# Fitting a minibinder to the strands of a tapeworm dynein light chain

A site built largely from β-strands poses two chemical problems. Its exposed backbone groups need hydrogen-bond partners to replace water, and its mixture of oily, polar and charged side chains needs neighbors of matching shape and character. Here a 92-residue minibinder faced such a site on dynein light chain from Eucestoda. All structures and binding effects described were computed, and none was measured.

Target sequence: MSSHQHNRCHGKKGSNDPCDVRAKFVSKDLHEKNETLFLEVVQTACQLYDDLVDLSTAIKQTMDEKYGPTWHVVVGPNFASHIMHEKNAFAHIKCNNLSFLIYKYG

Starting binder: SKNAIALAVIGLTLLPPTEVKVNDFTFKVFVAYGPNKDPAKTKEHSTVPVDNATDAEKKEAIKVMKEASAKRLKELGNDPNIAVHDILVLLN

Computed backbone of the complex, before any changes:
Amino acid sequence: MSSHQHNRCHGKKGSNDPCDVRAKFVSKDLHEKNETLFLEVVQTACQLYDDLVDLSTAIKQTMDEKYGPTWHVVVGPNFASHIMHEKNAFAHIKCNNLSFLIYKYG
Amino acid sequence: SKNAIALAVIGLTLLPPTEVKVNDFTFKVFVAYGPNKDPAKTKEHSTVPVDNATDAEKKEAIKVMKEASAKRLKELGNDPNIAVHDILVLLN
């Protein structure tokens, strides 16, 4: 019985494949025009990386490049947080049983 | 397990974490900080995941977070150029 814990998908479905579970907002404070980009950034990172450090680093670098510094990214299956963010620059996204907190401050 | 620990990367400078023990749980509380920003342009947000935690665990995490935040802000000495950006609590 083989496992596919390191499943790497590029936009295609598979049985019990993590790529079948789209990134979804839990909460957000974003301009509507940017919502799709945030979901795509998380989904792309999840397709490329399994490691939490790689996930957080890749997403932060992408956000800093697209919107300017300074973005912060927290990734994990289970954590609590209390943060301050700039208006219109916050997203809490779930993907692959991980929570992604993405926000700008500083 | 329900005690799984999330490892997160924060893009700010973290103060050394404070360890707090409540019953069988050990919390590591991180405070990140940066330059003070115009409060009119910022908002606060708390996130407590519903999965894998009981209501009691969620309430306790929020309490620990708020207490640690208040203590660390006071220890930062009312410096008007420092603001707390986030607090991250790792559940043991």

At the start, the binder's fourth strand paired with the backbone of target S81, I83 and H85, while binder K43 and D51 formed salt bridges with target D29 and K94, respectively. Each round mutated the template, meaning the best binder so far, and was judged against it. Only improvements were carried forward.

## Round 1: H85->M and I87->K

Together, H85->M and I87->K in the fifth strand were predicted to destabilize the complex. Methionine kept contact with target Y105 and added M84, while lysine reached target V74 and hydrogen-bonded to Y103. Partly burying a charge may have cost more than these contacts repaid.

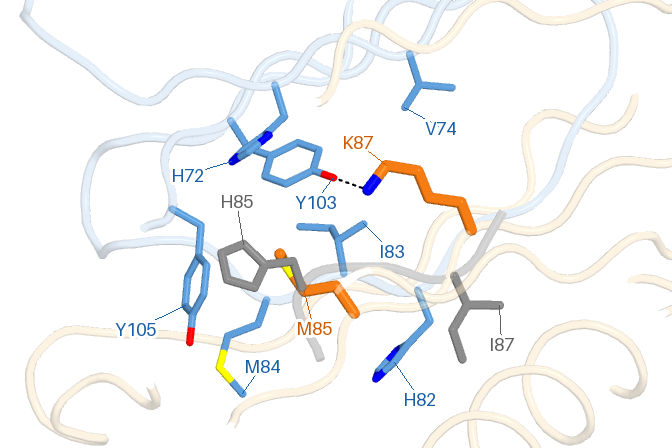
H85->M and I87->K near target V74, M84, Y103 and Y105, with old side chains gray, new ones orange and target residues blue. Here and below, any dashes link polar atoms that lie close in one sampled model; the text goes by what most predictions agree on, which may be fewer bonds.

## Round 2: A6->I

A6->I in the first strand left predicted binding about the same. Alanine had no lasting contact, whereas isoleucine lay against target helix residues L52, V53 and S56 and paired its backbone with V75. The contacts did not explain the lack of gain.

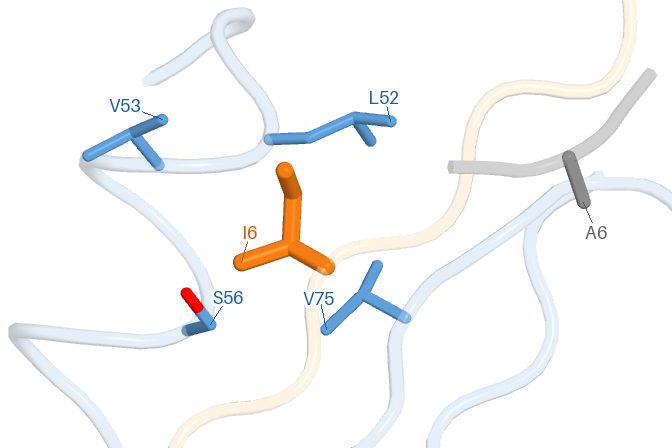
A6->I beside target L52, V53, S56 and V75, with the old binder overlaid on the new pose.

## Round 3: T47->Q and M65->L

With T47->Q and M65->L, the design was about as likely to bind, by the model. Glutamine preserved the fourth strand's pairing with target S81 and added a hydrogen bond to it. In the binder's helix, leucine covered target S81 and H82 as methionine had, and also touched A80.

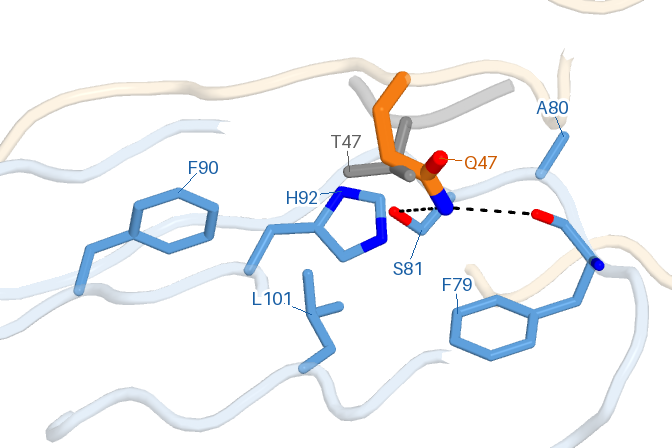
T47->Q among target S81, F90 and H92.

## Round 4: E44->F and H45->F

The variant carrying E44->F and H45->F was predicted to bind worse. In the template, E44 touched target H82, while H45 paired with target I83 and rested against F90. The mutant could not be placed reliably, so its contacts offered no explanation.

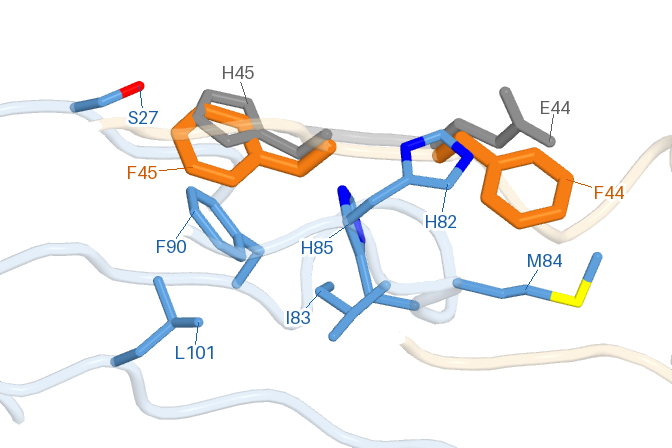
E44->F and H45->F near target H82, I83 and F90.

## Round 5: A40->G

A40->G made little difference to predicted binding. This loop residue hydrogen-bonded to target K87 through its backbone, which glycine could do without a methyl group.

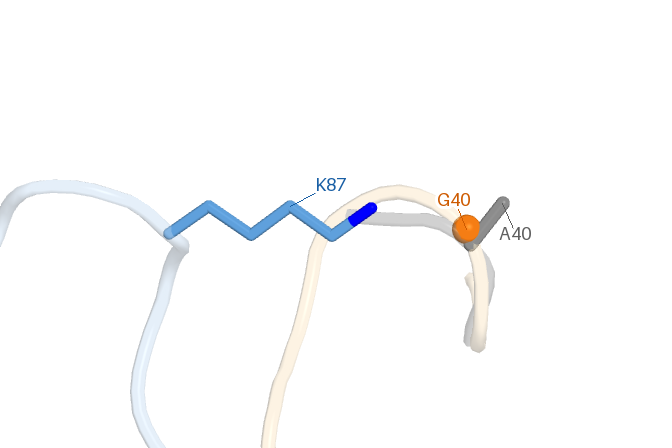
A40->G beside target K87.

## Round 6: V9->P

The loop mutation V9->P was predicted to be roughly neutral. Neither residue held a steady contact with the target. Nearby, binder A4 gained contacts with target L52, V53 and V75, to no evident advantage.

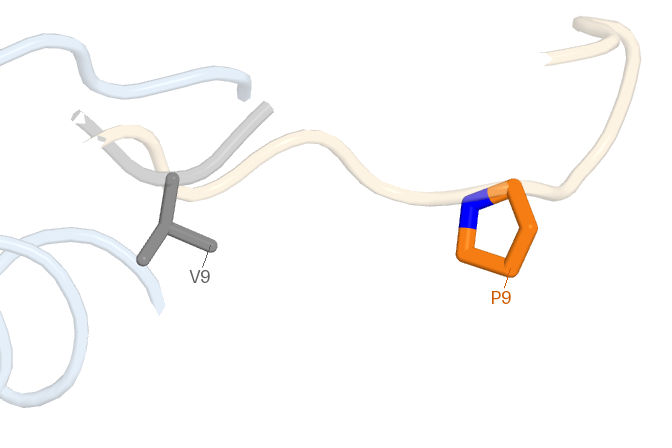
V9->P, with the old binder overlaid on the new pose and no target residue near enough to draw.

## Round 7: S46->A

Predicted stability hardly changed with S46->A. The fourth strand lost serine's hydrogen bond to target H82, but binder E44 formed one with that histidine, possibly compensating.

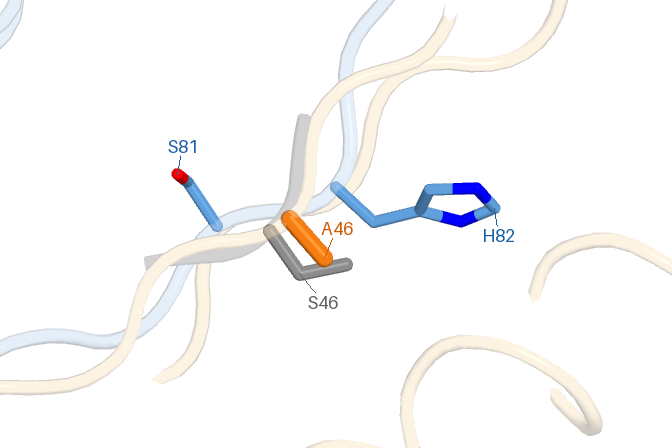
S46->A beside target S81 and H82.

## Round 8: V9->F and V89->Q

V9->F with V89->Q was predicted to stabilize the complex, and both entered the template. Phenylalanine settled against target H72 and V74, whereas binder position 89 only grazed target F79 before and after. The ring plausibly covered surface that valine and proline could not reach, although it was not tested alone.

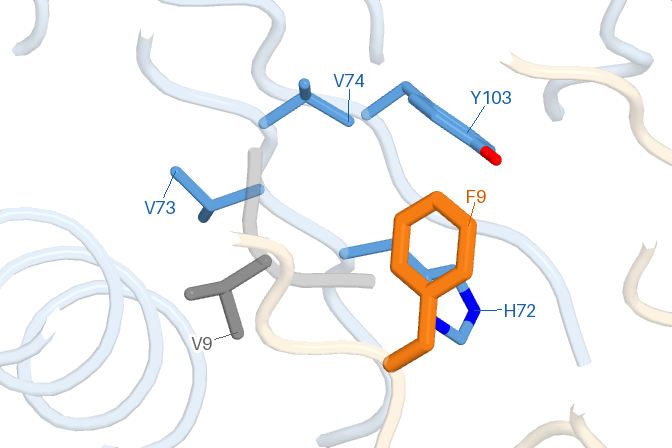
V9->F near target H72 and V74, with the old binder overlaid on the new pose.

## Round 9: T47->S and H85->Y

Combining T47->S and H85->Y made binding less likely, by the model. Serine kept the backbone pairing with target S81 but lost threonine's additional hydrogen bonding there. Tyrosine still touched target I83, M84 and Y105, but lacked the bond histidine made to Y103 in this template. Either loss could have mattered.

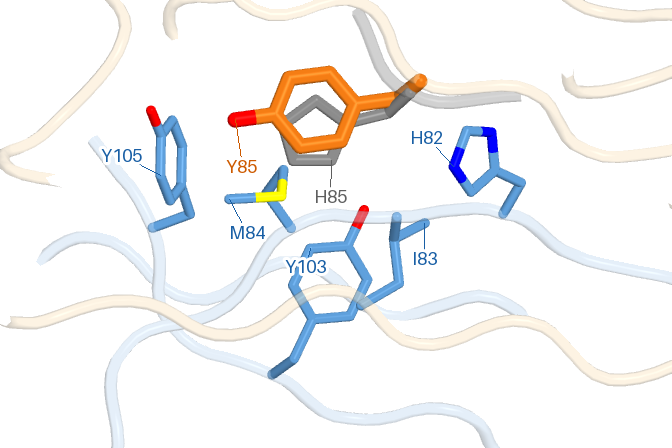
H85->Y among target I83, M84, Y103 and Y105.

## Round 10: K37->Y and H85->W

K37->Y and H85->W were predicted to destabilize the complex. In the loop, tyrosine reproduced lysine's contacts with target Y105 and G106. Tryptophan retained histidine's packing partners but hydrogen-bonded to the backbone of target M84 instead of Y103, perhaps a poor exchange.

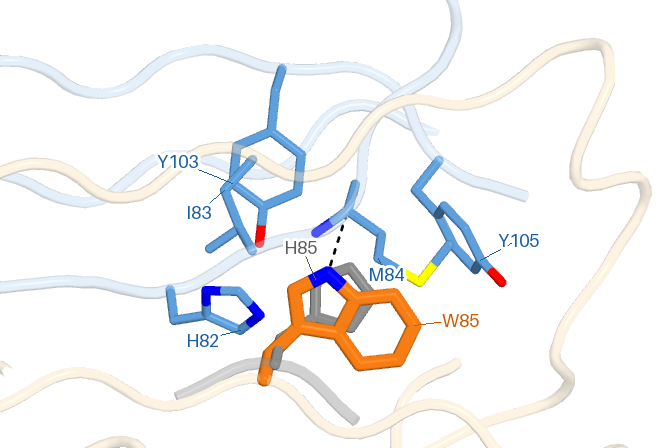
H85->W among target I83, M84, Y103 and Y105.

## Round 11: M65->R

The M65->R variant was predicted to bind about as well as the template. Arginine lost target A80 but stayed against S81 and H82, its long hydrocarbon stem probably standing in for methionine.

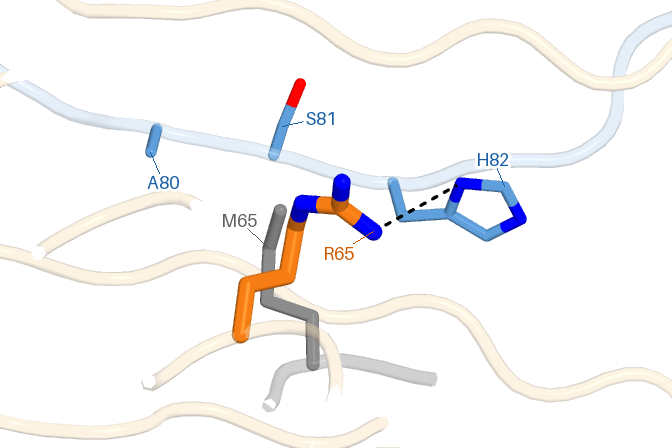
M65->R beside target A80, S81 and H82.

## Round 12: I10->D and N36->I

With the loop mutations I10->D and N36->I, the design was predicted to bind far better and became the template. Binder I10 had simply leaned on target K60. Aspartate formed a salt bridge with that lysine, touched target T70 and hydrogen-bonded through its backbone to H72, despite the like charge of target D64 nearby. Binder position 36 remained at the fringe of target M84 and Y105, so aspartate seemed the likelier contributor, though the pair was not separated.

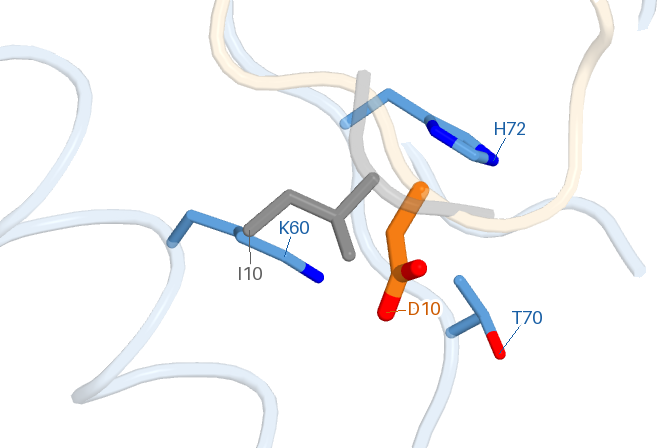
I10->D beside target K60, T70 and H72.

## Round 13: I5->F and T47->V

I5->F plus T47->V made the design far less likely to bind, by the model. Phenylalanine kept the loop's contact with target F79 and added V74. Valine preserved strand pairing and touched target F90 and H92, but had no hydroxyl to offer S81. The missing bond, the bulkier ring or both may have been responsible.

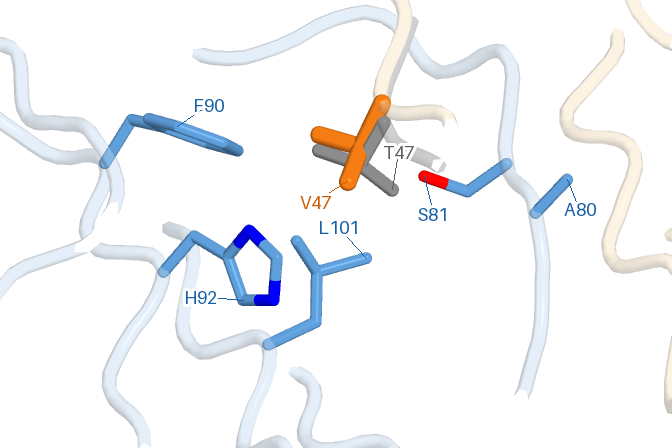
T47->V among target S81, F90 and H92.

## Round 14: D10->N and A83->F

D10->N and A83->F were predicted to destabilize the complex greatly. Neutral asparagine still touched target K60 but lost the salt bridge, along with the links to T70 and H72. In the fifth strand, phenylalanine met target H82, I83 and M84 instead of Y105, and binder E44 lost its packing there. Both lost charge and crowding were plausible causes.

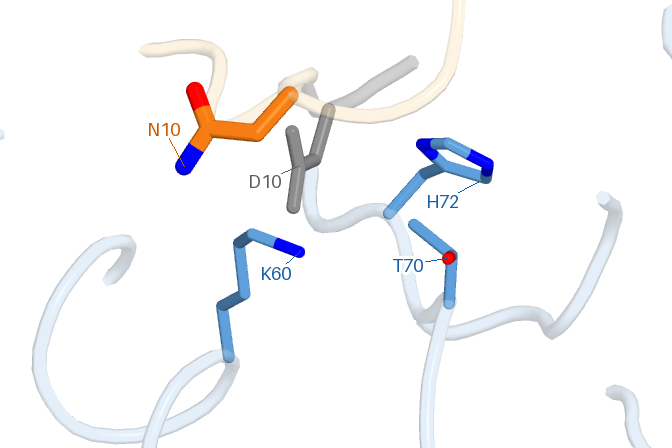
D10->N beside target K60, T70 and H72.

## Round 15: I5->V and M65->F

Introducing I5->V and M65->F left predicted affinity essentially level. Valine still met target F79, and phenylalanine covered target A80, S81 and H82 as methionine had, suggesting some latitude in size.

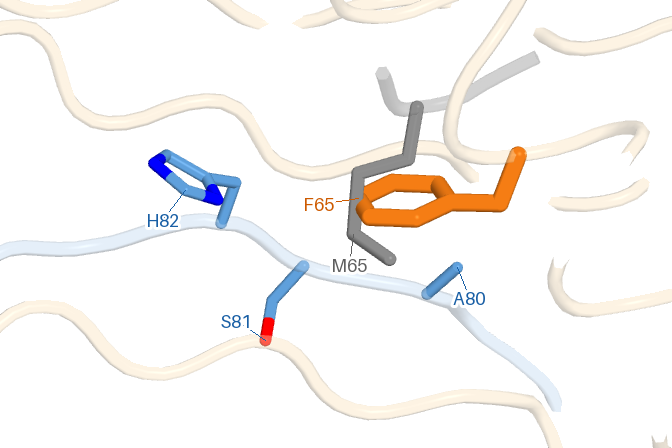
M65->F near target A80, S81 and H82, with the old binder overlaid on the new pose.

## Round 16: N52->V

N52->V had no clear effect on modelled binding. Either side chain only brushed target N78, so polarity at this loop position probably mattered little.

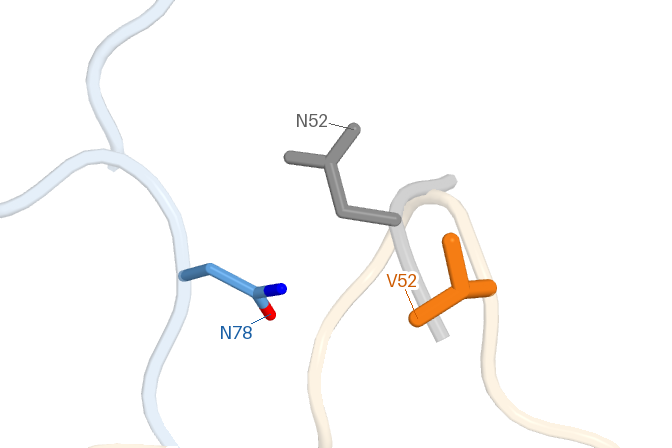
N52->V near target N78, with the old binder overlaid on the new pose.

## Round 17: H45->I and A83->G

H45->I and A83->G were predicted to stabilize the complex, and both were kept. Isoleucine, whose branched shape suits strands, retained the pairing with target I83 and extended its packing from F90 to target I83 and H85. Glycine exchanged alanine's packing against target Y105 for a backbone hydrogen bond. Binder G34 also bonded to that tyrosine as binder K37 let go. Fuller hydrophobic packing, this rearrangement or both could have helped.

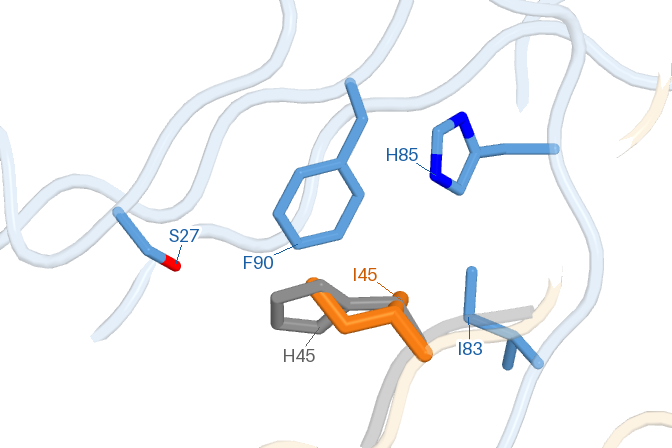
H45->I among target S27, I83, H85 and F90.

## Round 18: D86->V

By the model, D86->V made binding more likely, and it joined the template. Both residues paired their backbone with target H82, so the benefit was probably indirect. Valine favors strand geometry more than aspartate does and may have steadied the fifth strand, where binder L90 gained contact with target F79.

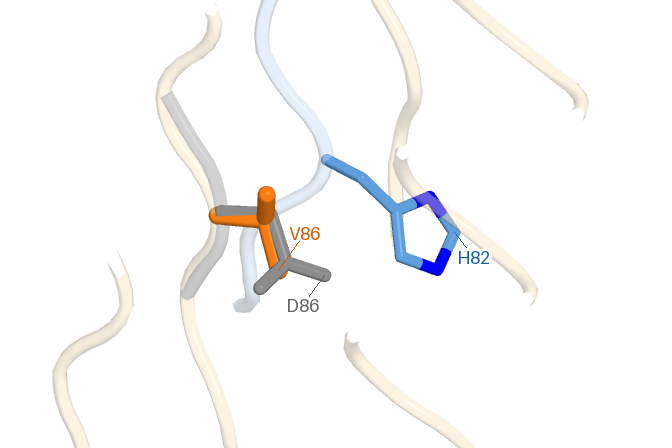
D86->V beside target H82.

## Round 19: P49->S

After P49->S, predicted binding was much as before. Proline had rested against target N78, F79 and A80. Serine, which has the backbone NH that proline lacks, paired with target F79 and hydrogen-bonded to S99. In this loop, packing and polar bonding appeared to trade evenly.

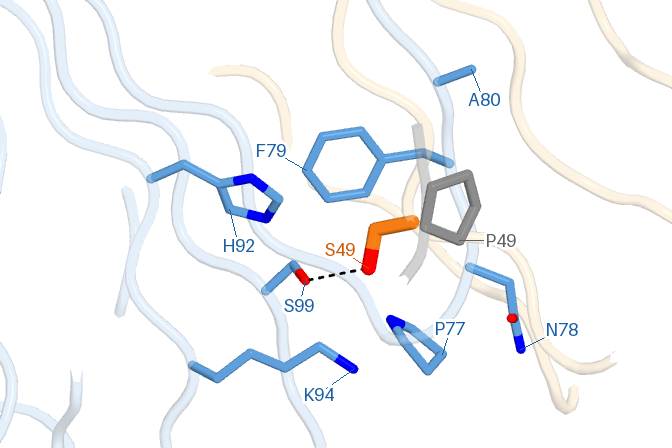
P49->S near target N78, F79, A80 and S99.

## What this target wants from a binder

The best design came from round 18 and was predicted to bind far better than the start. It carried V9->F, I10->D, N36->I, H45->I, A83->G, D86->V and V89->Q.

Final binder: SKNAIALAFDGLTLLPPTEVKVNDFTFKVFVAYGPIKDPAKTKEISTVPVDNATDAEKKEAIKVMKEASAKRLKELGNDPNIGVHVILQLLN

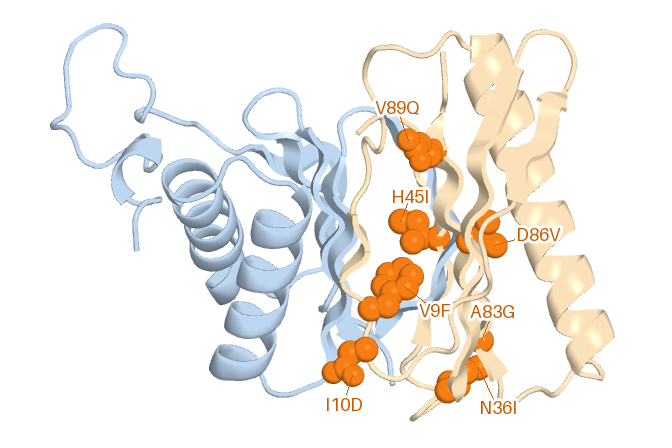
The final complex, with the target pale blue, the binder pale orange and side chains that differ from the start as orange spheres.

The predictions favored a framework of backbone pairing: binder A6 and A8 with target V75 and V73, and the binder's fourth and fifth strands along the target stretch from N78 to H85. On that framework they favored branched hydrophobic residues at binder positions 45 and 86, an aromatic ring at 9 over target H72 and V74, a negative charge at 10 facing target K60, and glycine at 83 beside target Y105. Of these, only valine 86 was shown to help on its own. The salt bridges from binder K43 and D51 persisted but were never tested.

The predictions also favored keeping binder H85, hydrogen-bonded to target Y103, and a side chain at 47 able to bond with target S81, as threonine and glutamine did. Binder positions 6, 40, 46, 49, 52 and 65 tolerated the replacements tried. Although the evidence came from paired mutations, the model argued against removing the binder's charge at 10, placing lysine at 87, or putting phenylalanine at 5, at 83, or at 44 and 45 together.